User: The target is a DUF1508 domain-containing protein.

Target sequence: MGMFVISKRQNGDYKFVFTSRKGKTIFTSIGLKKKQDCKTMINGLAGHIHQFSFRKKSTPSGKHYFRLIKDGFVLATSRKYSTPLMLSKGIDEILKYLPEAETLDFSENDDIFKDDNKLVEQPNSL

Starting minibinder: QLLSESELIKIIYNALYYGKFDSKLYEFLLTQMSGTSAAFLVILVFIRVMEDKRRGISAEEALQ

Computed backbone of the complex, before any changes:
């Protein structure tokens, strides 16, 4: 099963990711001010995923990704994929598994050190 | 002039209910709030519109 994972960023914002059955991040949501906003958006995605648009993009380095869009607004950005085929498979995973995905809430654990997936530094060396 | 969240919700609701959300409304919302806040508000209202349509509630009833 794919999963949603809610976490809290260092700046106090909340976000969620949707992960593959193998635990790889497929996309990351925009930052939201409240945890309940994440839950609301997750519910809307799960109930109505076919009414959202996947806008495919390329980087200058030749990687491929998508943006999840509703009415012009970007809601999430995918990981980077090496090929258009891999990107398409990622979208297929969303369409198949996201409607039934469960949600894990890691924000209650004060995930400042967990929320730094993009940070490689250690906050303390004790 | 900044509209209240209640007024913005009514505008977004009508636009989504009748399929009239366009680039002018998109740009207008960006004059009223951050892009992140606007994105979330649109999703919140979209969910409400879909639920109301499923239940047979008219836009007039929903917004009264």
């Amino acid at each position: 099963m794919g999963m949603f994972v809610i976490s809290k960023r260092q700046n106090g914002d909340y976000k969620f990711v949707f992960t593959s059955r193998k635990g790889k991040t497929i996309f990351t949501s925009i930052g939201l001010k409240k945890k309940q906003d994440c839950k609301t958006m997750i519910n809307g995605l799960a109930g109505h995923i076919h009414q959202f648009s996947f806008r495919k993009k390329s980087t200058p380095s030749g990687k491929h990704y998508f943006r999840l869009i509703k009415d012009g607004f970007v809601l999430a950005t995918s990981r980077k994929y090496s090929t258009p085929l891999m990107l398409s498979k990622g979208i297929d995973e969303i369409l198949k598994y996201l409607p039934e995905a469960e949600t894990l809430d890691f924000s209650e654990n004060d995930d400042i050190f967990k929320d730094d997936n993009k940070l490689v530094e250690q906050p303390n060396s004790l | 002039q900044l509209l209240s969240e209640s007024e913005l919700i009514k505008i977004i609701y009508n636009a989504l209910y009748y399929g009239k959300f366009d680039s002018k409304l998109y740009e207008f919302l960006l004059t009223q709030m951050s892009g992140t806040s606007a994105a979330f508000l649109v999703i919140l209202v979209f969910i409400r519109v879909m639920e109301d349509k499923r239940r047979g509630i008219s836009a007039e009833e929903a917004l009264q």

All structures and binding effects here come from computation rather than measurement. What happens in the first trial, I43Q+F46V?

Expert: It ranks far worse than the start. On binder helix 3, I43 rests against the target's M41, F52, K70 and L75, and F46 against its H48, Q51, F52 and K70. The variant has no reliable placement. A polar glutamine and a smaller valine probably cover this partly hydrophobic surface poorly, though their effects cannot be separated.

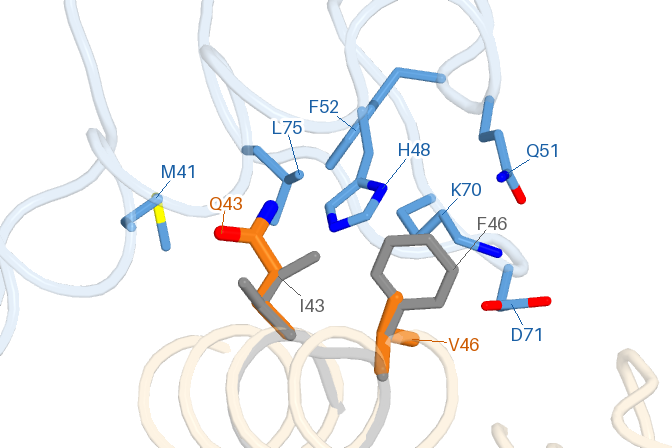
I43Q+F46V laid onto the earlier pose near target M41, H48, F52 and L75, with old side chains gray, new ones orange and target residues blue. The close-ups each come from a single predicted structure, whose polar contacts are dashed; some don't hold up in repeat predictions, and the text doesn't count them.

User: What about V42F+M50N?

Expert: This pair is predicted to bind more weakly than the start. On helix 3, V42 meets target F73 and M50 meets target H48, but the variant's position is uncertain. Crowding by phenylalanine or the loss of methionine's long nonpolar chain could contribute.

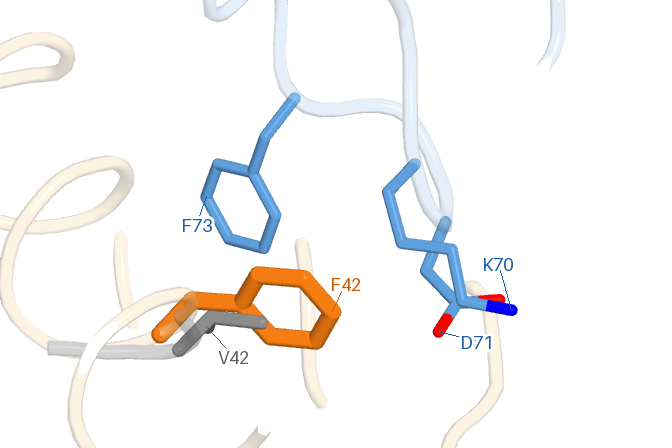
V42F beside target K70, D71 and F73.

User: How does F40N+I43L do?

Expert: It is far inferior to the start by the score. Binder F40, on helix 3, covers target L32, D37 and T40. Asparagine removes that ring, while leucine changes the shape presented to target M41 and L75. No dependable complex emerges, and either swap could be responsible.

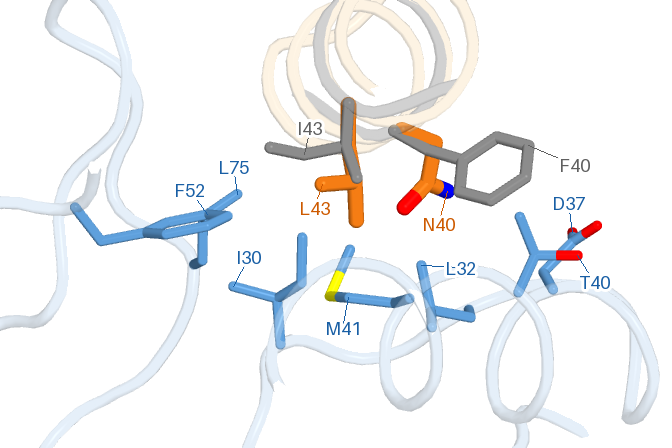
F40N+I43L laid onto the earlier pose near target L32, D37, M41 and L75.

User: And L16K+S37W?

Expert: That ranks worse than the start. L16 on binder helix 1 only grazes target D71, as S37 on helix 3 does target K33. The variant cannot be placed with confidence, and such light contacts do not explain the loss.

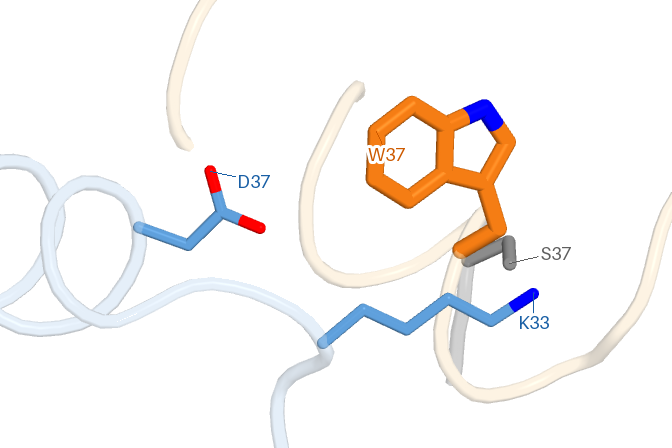
S37W laid onto the earlier pose near target K33 and D37.

User: What does Y26R+F46I do?

Expert: It is predicted to bind more weakly than the start. Y26 on binder helix 2 lies against target G72 and F73, and binder F46 against the patch around target H48. Both aromatic rings go at once and the resulting arrangement is uncertain, so neither swap can be singled out.

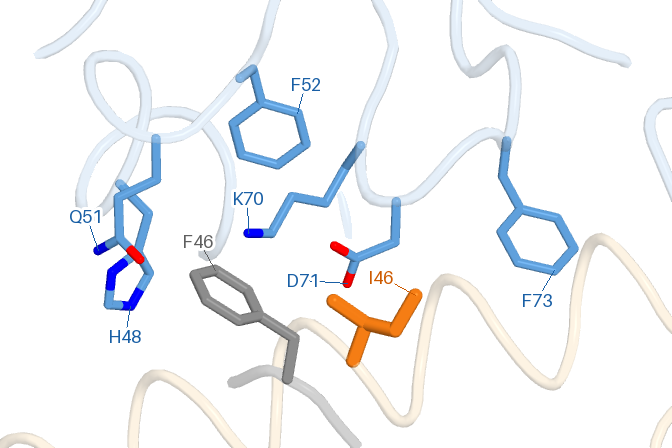
F46I near target H48, Q51, F52 and K70.

User: What about F21W?

Expert: It ranks about the same, so the start remains the best design so far. In this binder loop, either ring lies against target D71 and F73. Binder V42 gains a contact with target D71, but the larger ring brings no evident advantage.

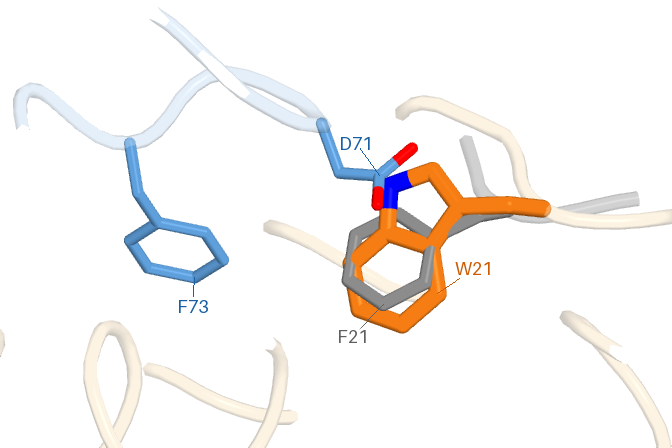
F21W beside target D71 and F73.

User: How does G35E+L44K fare?

Expert: It ranks far better and becomes the best design so far. Before and after, these helix 3 positions only brush the target, 35 at its F73 and 44 at its T40, so contacts do not explain the gain. Glutamate may steady the helix better than glycine, and lysine may suit an exposed edge, but neither is isolated.

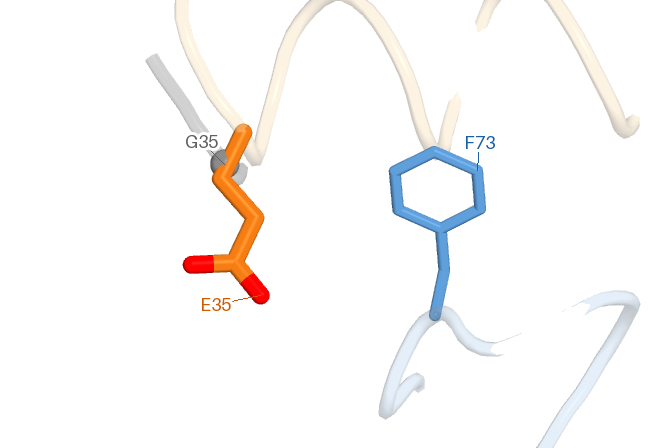
G35E near target F73.

User: With those carried forward, what does M50T do?

Expert: The variant is predicted to bind far more weakly. Binder M50 leans on target H48, whereas threonine leaves no trustworthy placement. It may be too short to reach, and its branching near the backbone is less favorable in a helix.

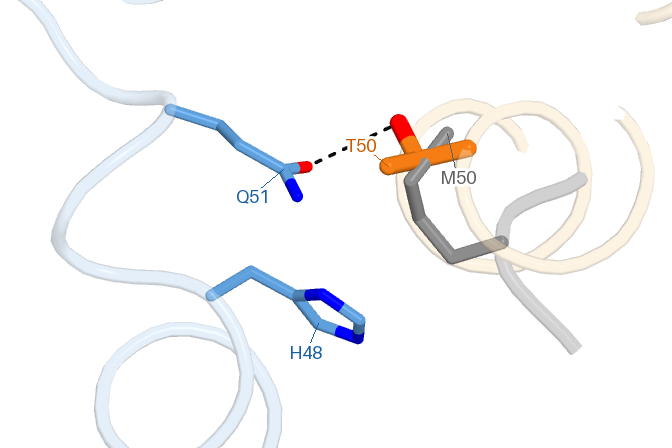
M50T near target H48 and Q51.

User: And E5K+L30N?

Expert: By the score it is about level with the best design so far, and it is not kept. Position 5 on binder helix 1 has no lasting target contact with either residue, and position 30 on helix 2 only skims target F73 either way.

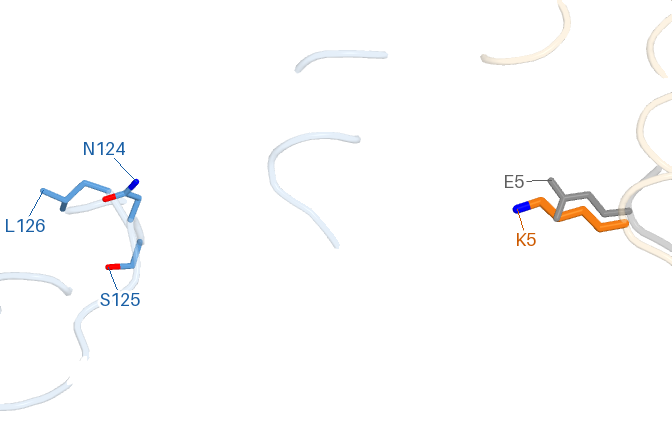
E5K with target N124, S125 and L126.

User: What about E5K+A39L?

Expert: That ranks far worse. Binder position 5 still makes no steady contact. A39 on helix 3 sits against target F73, and leucine also reaches target M41 and L75, while binder I43 loses its hold on L75. The larger side chain may be displacing a useful neighbor, though this pair does not isolate it.

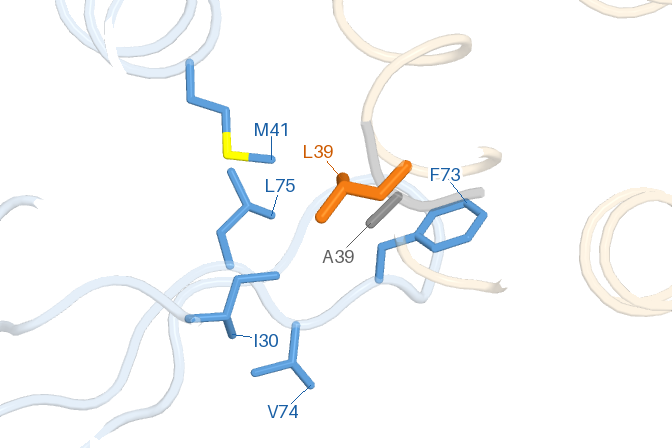
A39L among target M41, F73 and L75.

User: How does F40P+F46Y compare?

Expert: It is far inferior by the score. Binder F40 had covered target D37 and T40, and F46 the patch around target H48, but the new contacts are unresolved. Proline could disrupt helix 3, and tyrosine's hydroxyl might also fit poorly.

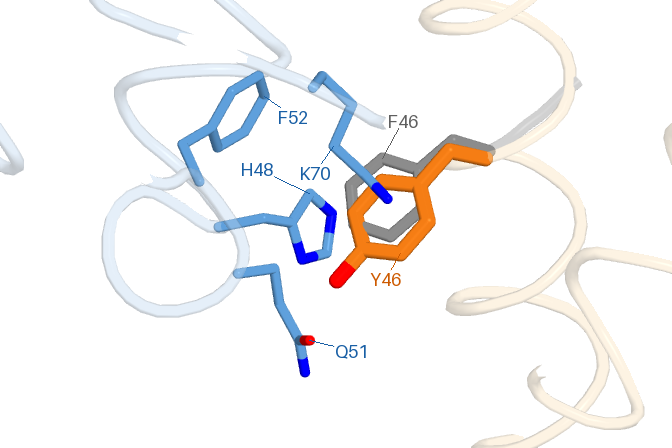
F46Y laid onto the earlier pose near target H48, Q51, F52 and K70.

User: What happens with V42F+F46D?

Expert: It is predicted to bind more weakly. Binder position 42 keeps target D71 and F73 and adds K70. Binder D46 forms a salt bridge with that lysine, but gives up target H48, Q51 and F52 and sits near the like-charged D71. The binder shifts, separating its F40 from target T40 and its I43 from target K70. Lost packing and repulsion seem to outweigh the bridge.

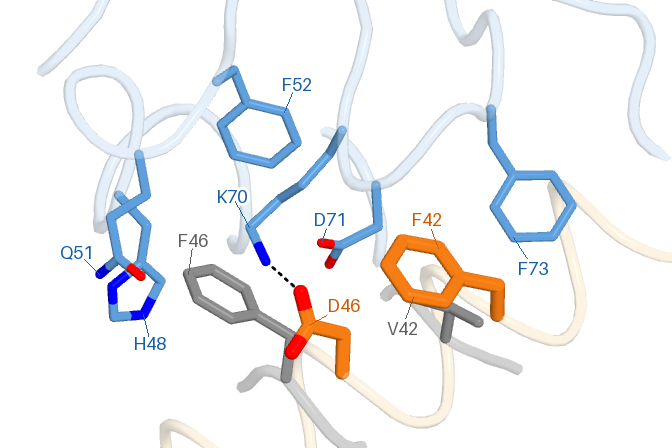
V42F+F46D near target H48, K70, D71 and F73.

User: And E5K+A39V?

Expert: This ranks far worse than the best design so far. Binder E5 had no steady partner and A39 touched target F73; the variant finds no convincing position. As with leucine, there may be too little room at 39.

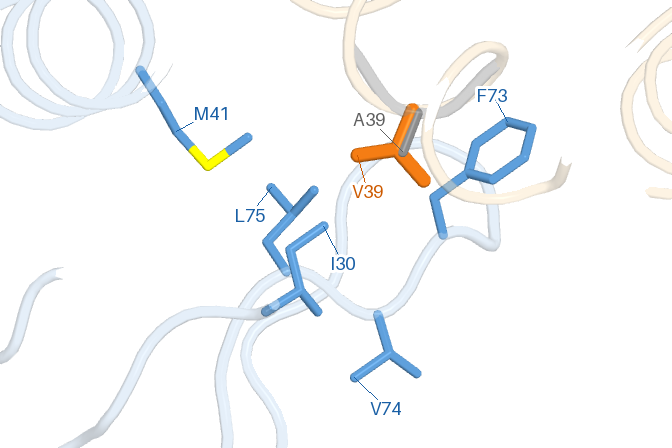
A39V laid onto the earlier pose near target M41, F73 and L75.

User: What does E5K do alone?

Expert: It is inferior by the score. Neither residue holds a target contact, so the interface offers no explanation, nor does it show why E5K+L30N comes out level. Both pairs that enlarge binder A39 fall further than E5K alone, suggesting that bulk there has its own cost.

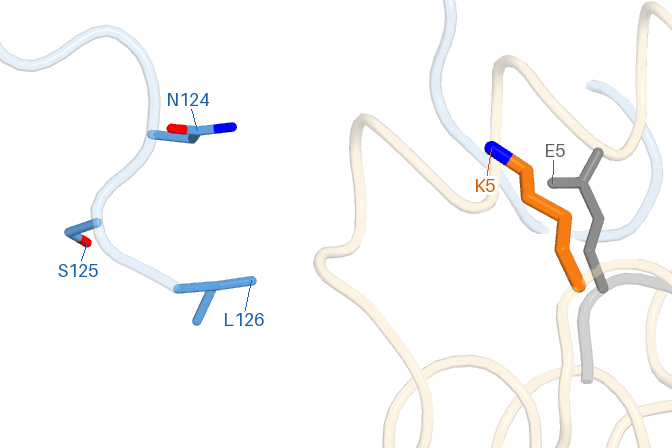
E5K with target N124, S125 and L126.

User: What about F21Y+K44N?

Expert: The pair is predicted to bind far more weakly. Binder F21 rested on target D71 and F73 and K44 grazed target T40, while the variant's placement is unreliable. The added hydroxyl or asparagine's low helix preference could matter, but the cause is unresolved.

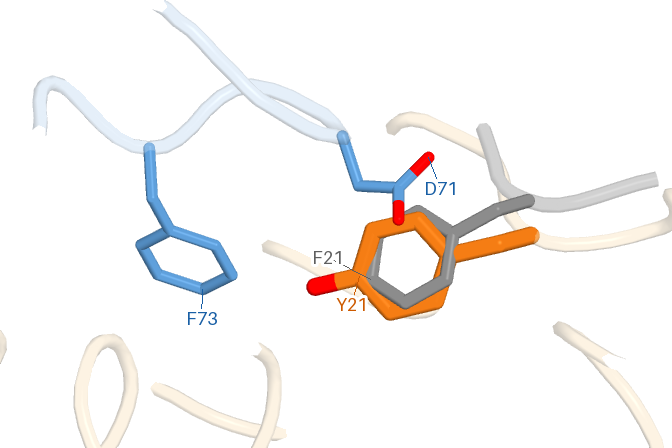
F21Y beside target D71 and F73.

User: How does Y26R do alone?

Expert: It is predicted to bind more tightly and becomes the best design so far. Arginine keeps tyrosine's contacts with target G72 and F73 and adds a hydrogen bond to the G72 backbone, a plausible source of the gain. This points to F46I as the liability in Y26R+F46I, although that trial lacked G35E+L44K.

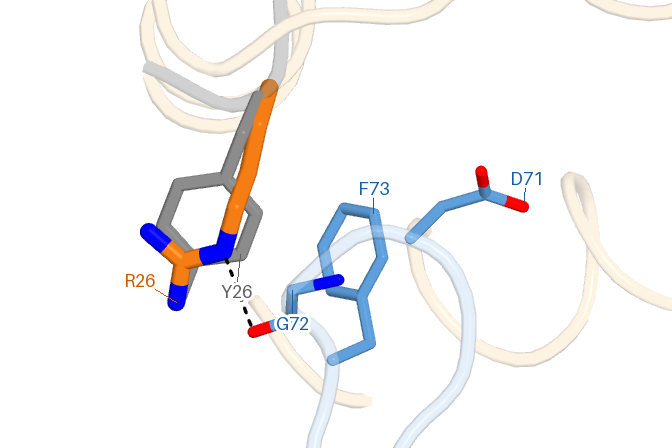
Y26R beside target D71, G72 and F73.

User: With R26 kept, what about F40R?

Expert: It ranks far worse. Phenylalanine covers target L32, D37 and T40, whereas arginine touches target L32 and K33, and binder V42 loses target D71. A positive charge beside that lysine may be a poor substitute for nonpolar packing.

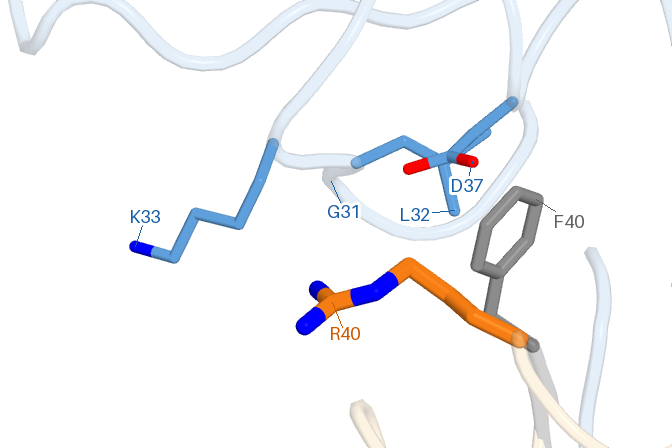
F40R near target L32, K33 and D37, with the old binder laid onto the new pose.

User: And F40I+I47E?

Expert: It is superior by the score, and both swaps are kept. Binder I40 retains target L32 and D37 but not T40, which binder K44 now contacts. On helix 3, I47 touched target T40 and G44; E47 lies against target N43 and G44, hydrogen bonding to N43 and the G44 backbone. Binder I43 loses target F52 and K70, and binder F46 also loses F52. The new polar bonds may outweigh those losses, but neither swap can take the credit alone.

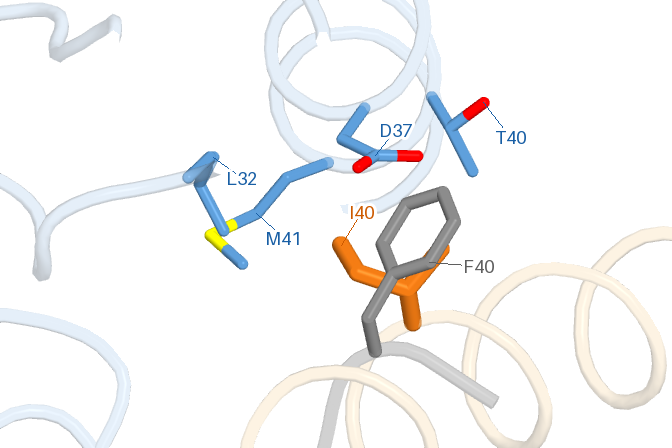
F40I near target L32, D37, T40 and M41.

User: Which design is best overall, and what does this target want?

Expert: The best carries Y26R+G35E+F40I+L44K+I47E. It ranks far better than the start, and its interface is predicted with confidence.

Its sequence: QLLSESELIKIIYNALYYGKFDSKLREFLLTQMSETSAAILVIKVFERVMEDKRRGISAEEALQ

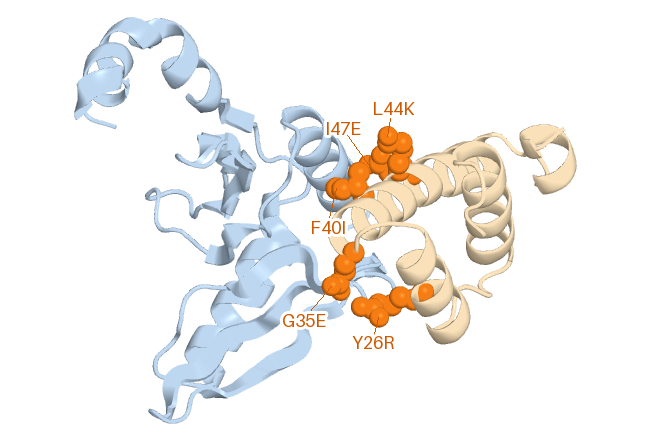
The whole final complex, with the target pale blue, the binder pale orange and side chains that differ from the start as orange spheres.

The predictions favor surrounding target F73 with binder F21, R26, E35, A38, A39 and V42. That means phenylalanine or tryptophan at 21, an arginine at 26 that reaches the target's G72 backbone, and probably compact side chains at 39 and 42.

Along helix 3, they favor a nonpolar residue at 40 against target L32, isoleucine at 43 against target M41 and L75, and phenylalanine at 46 and methionine at 50 against target H48. Charged residues appear to suit the edges: binder E35 and K44 help as a pair, and E47, bonding to target N43 and G44, helps in company with I40.

The clearest swaps to avoid are F40R and M50T, followed by E5K. Paired trials also argue, less directly, against enlarging binder positions 39 or 42, replacing I43 or F46, and putting proline or asparagine at 40.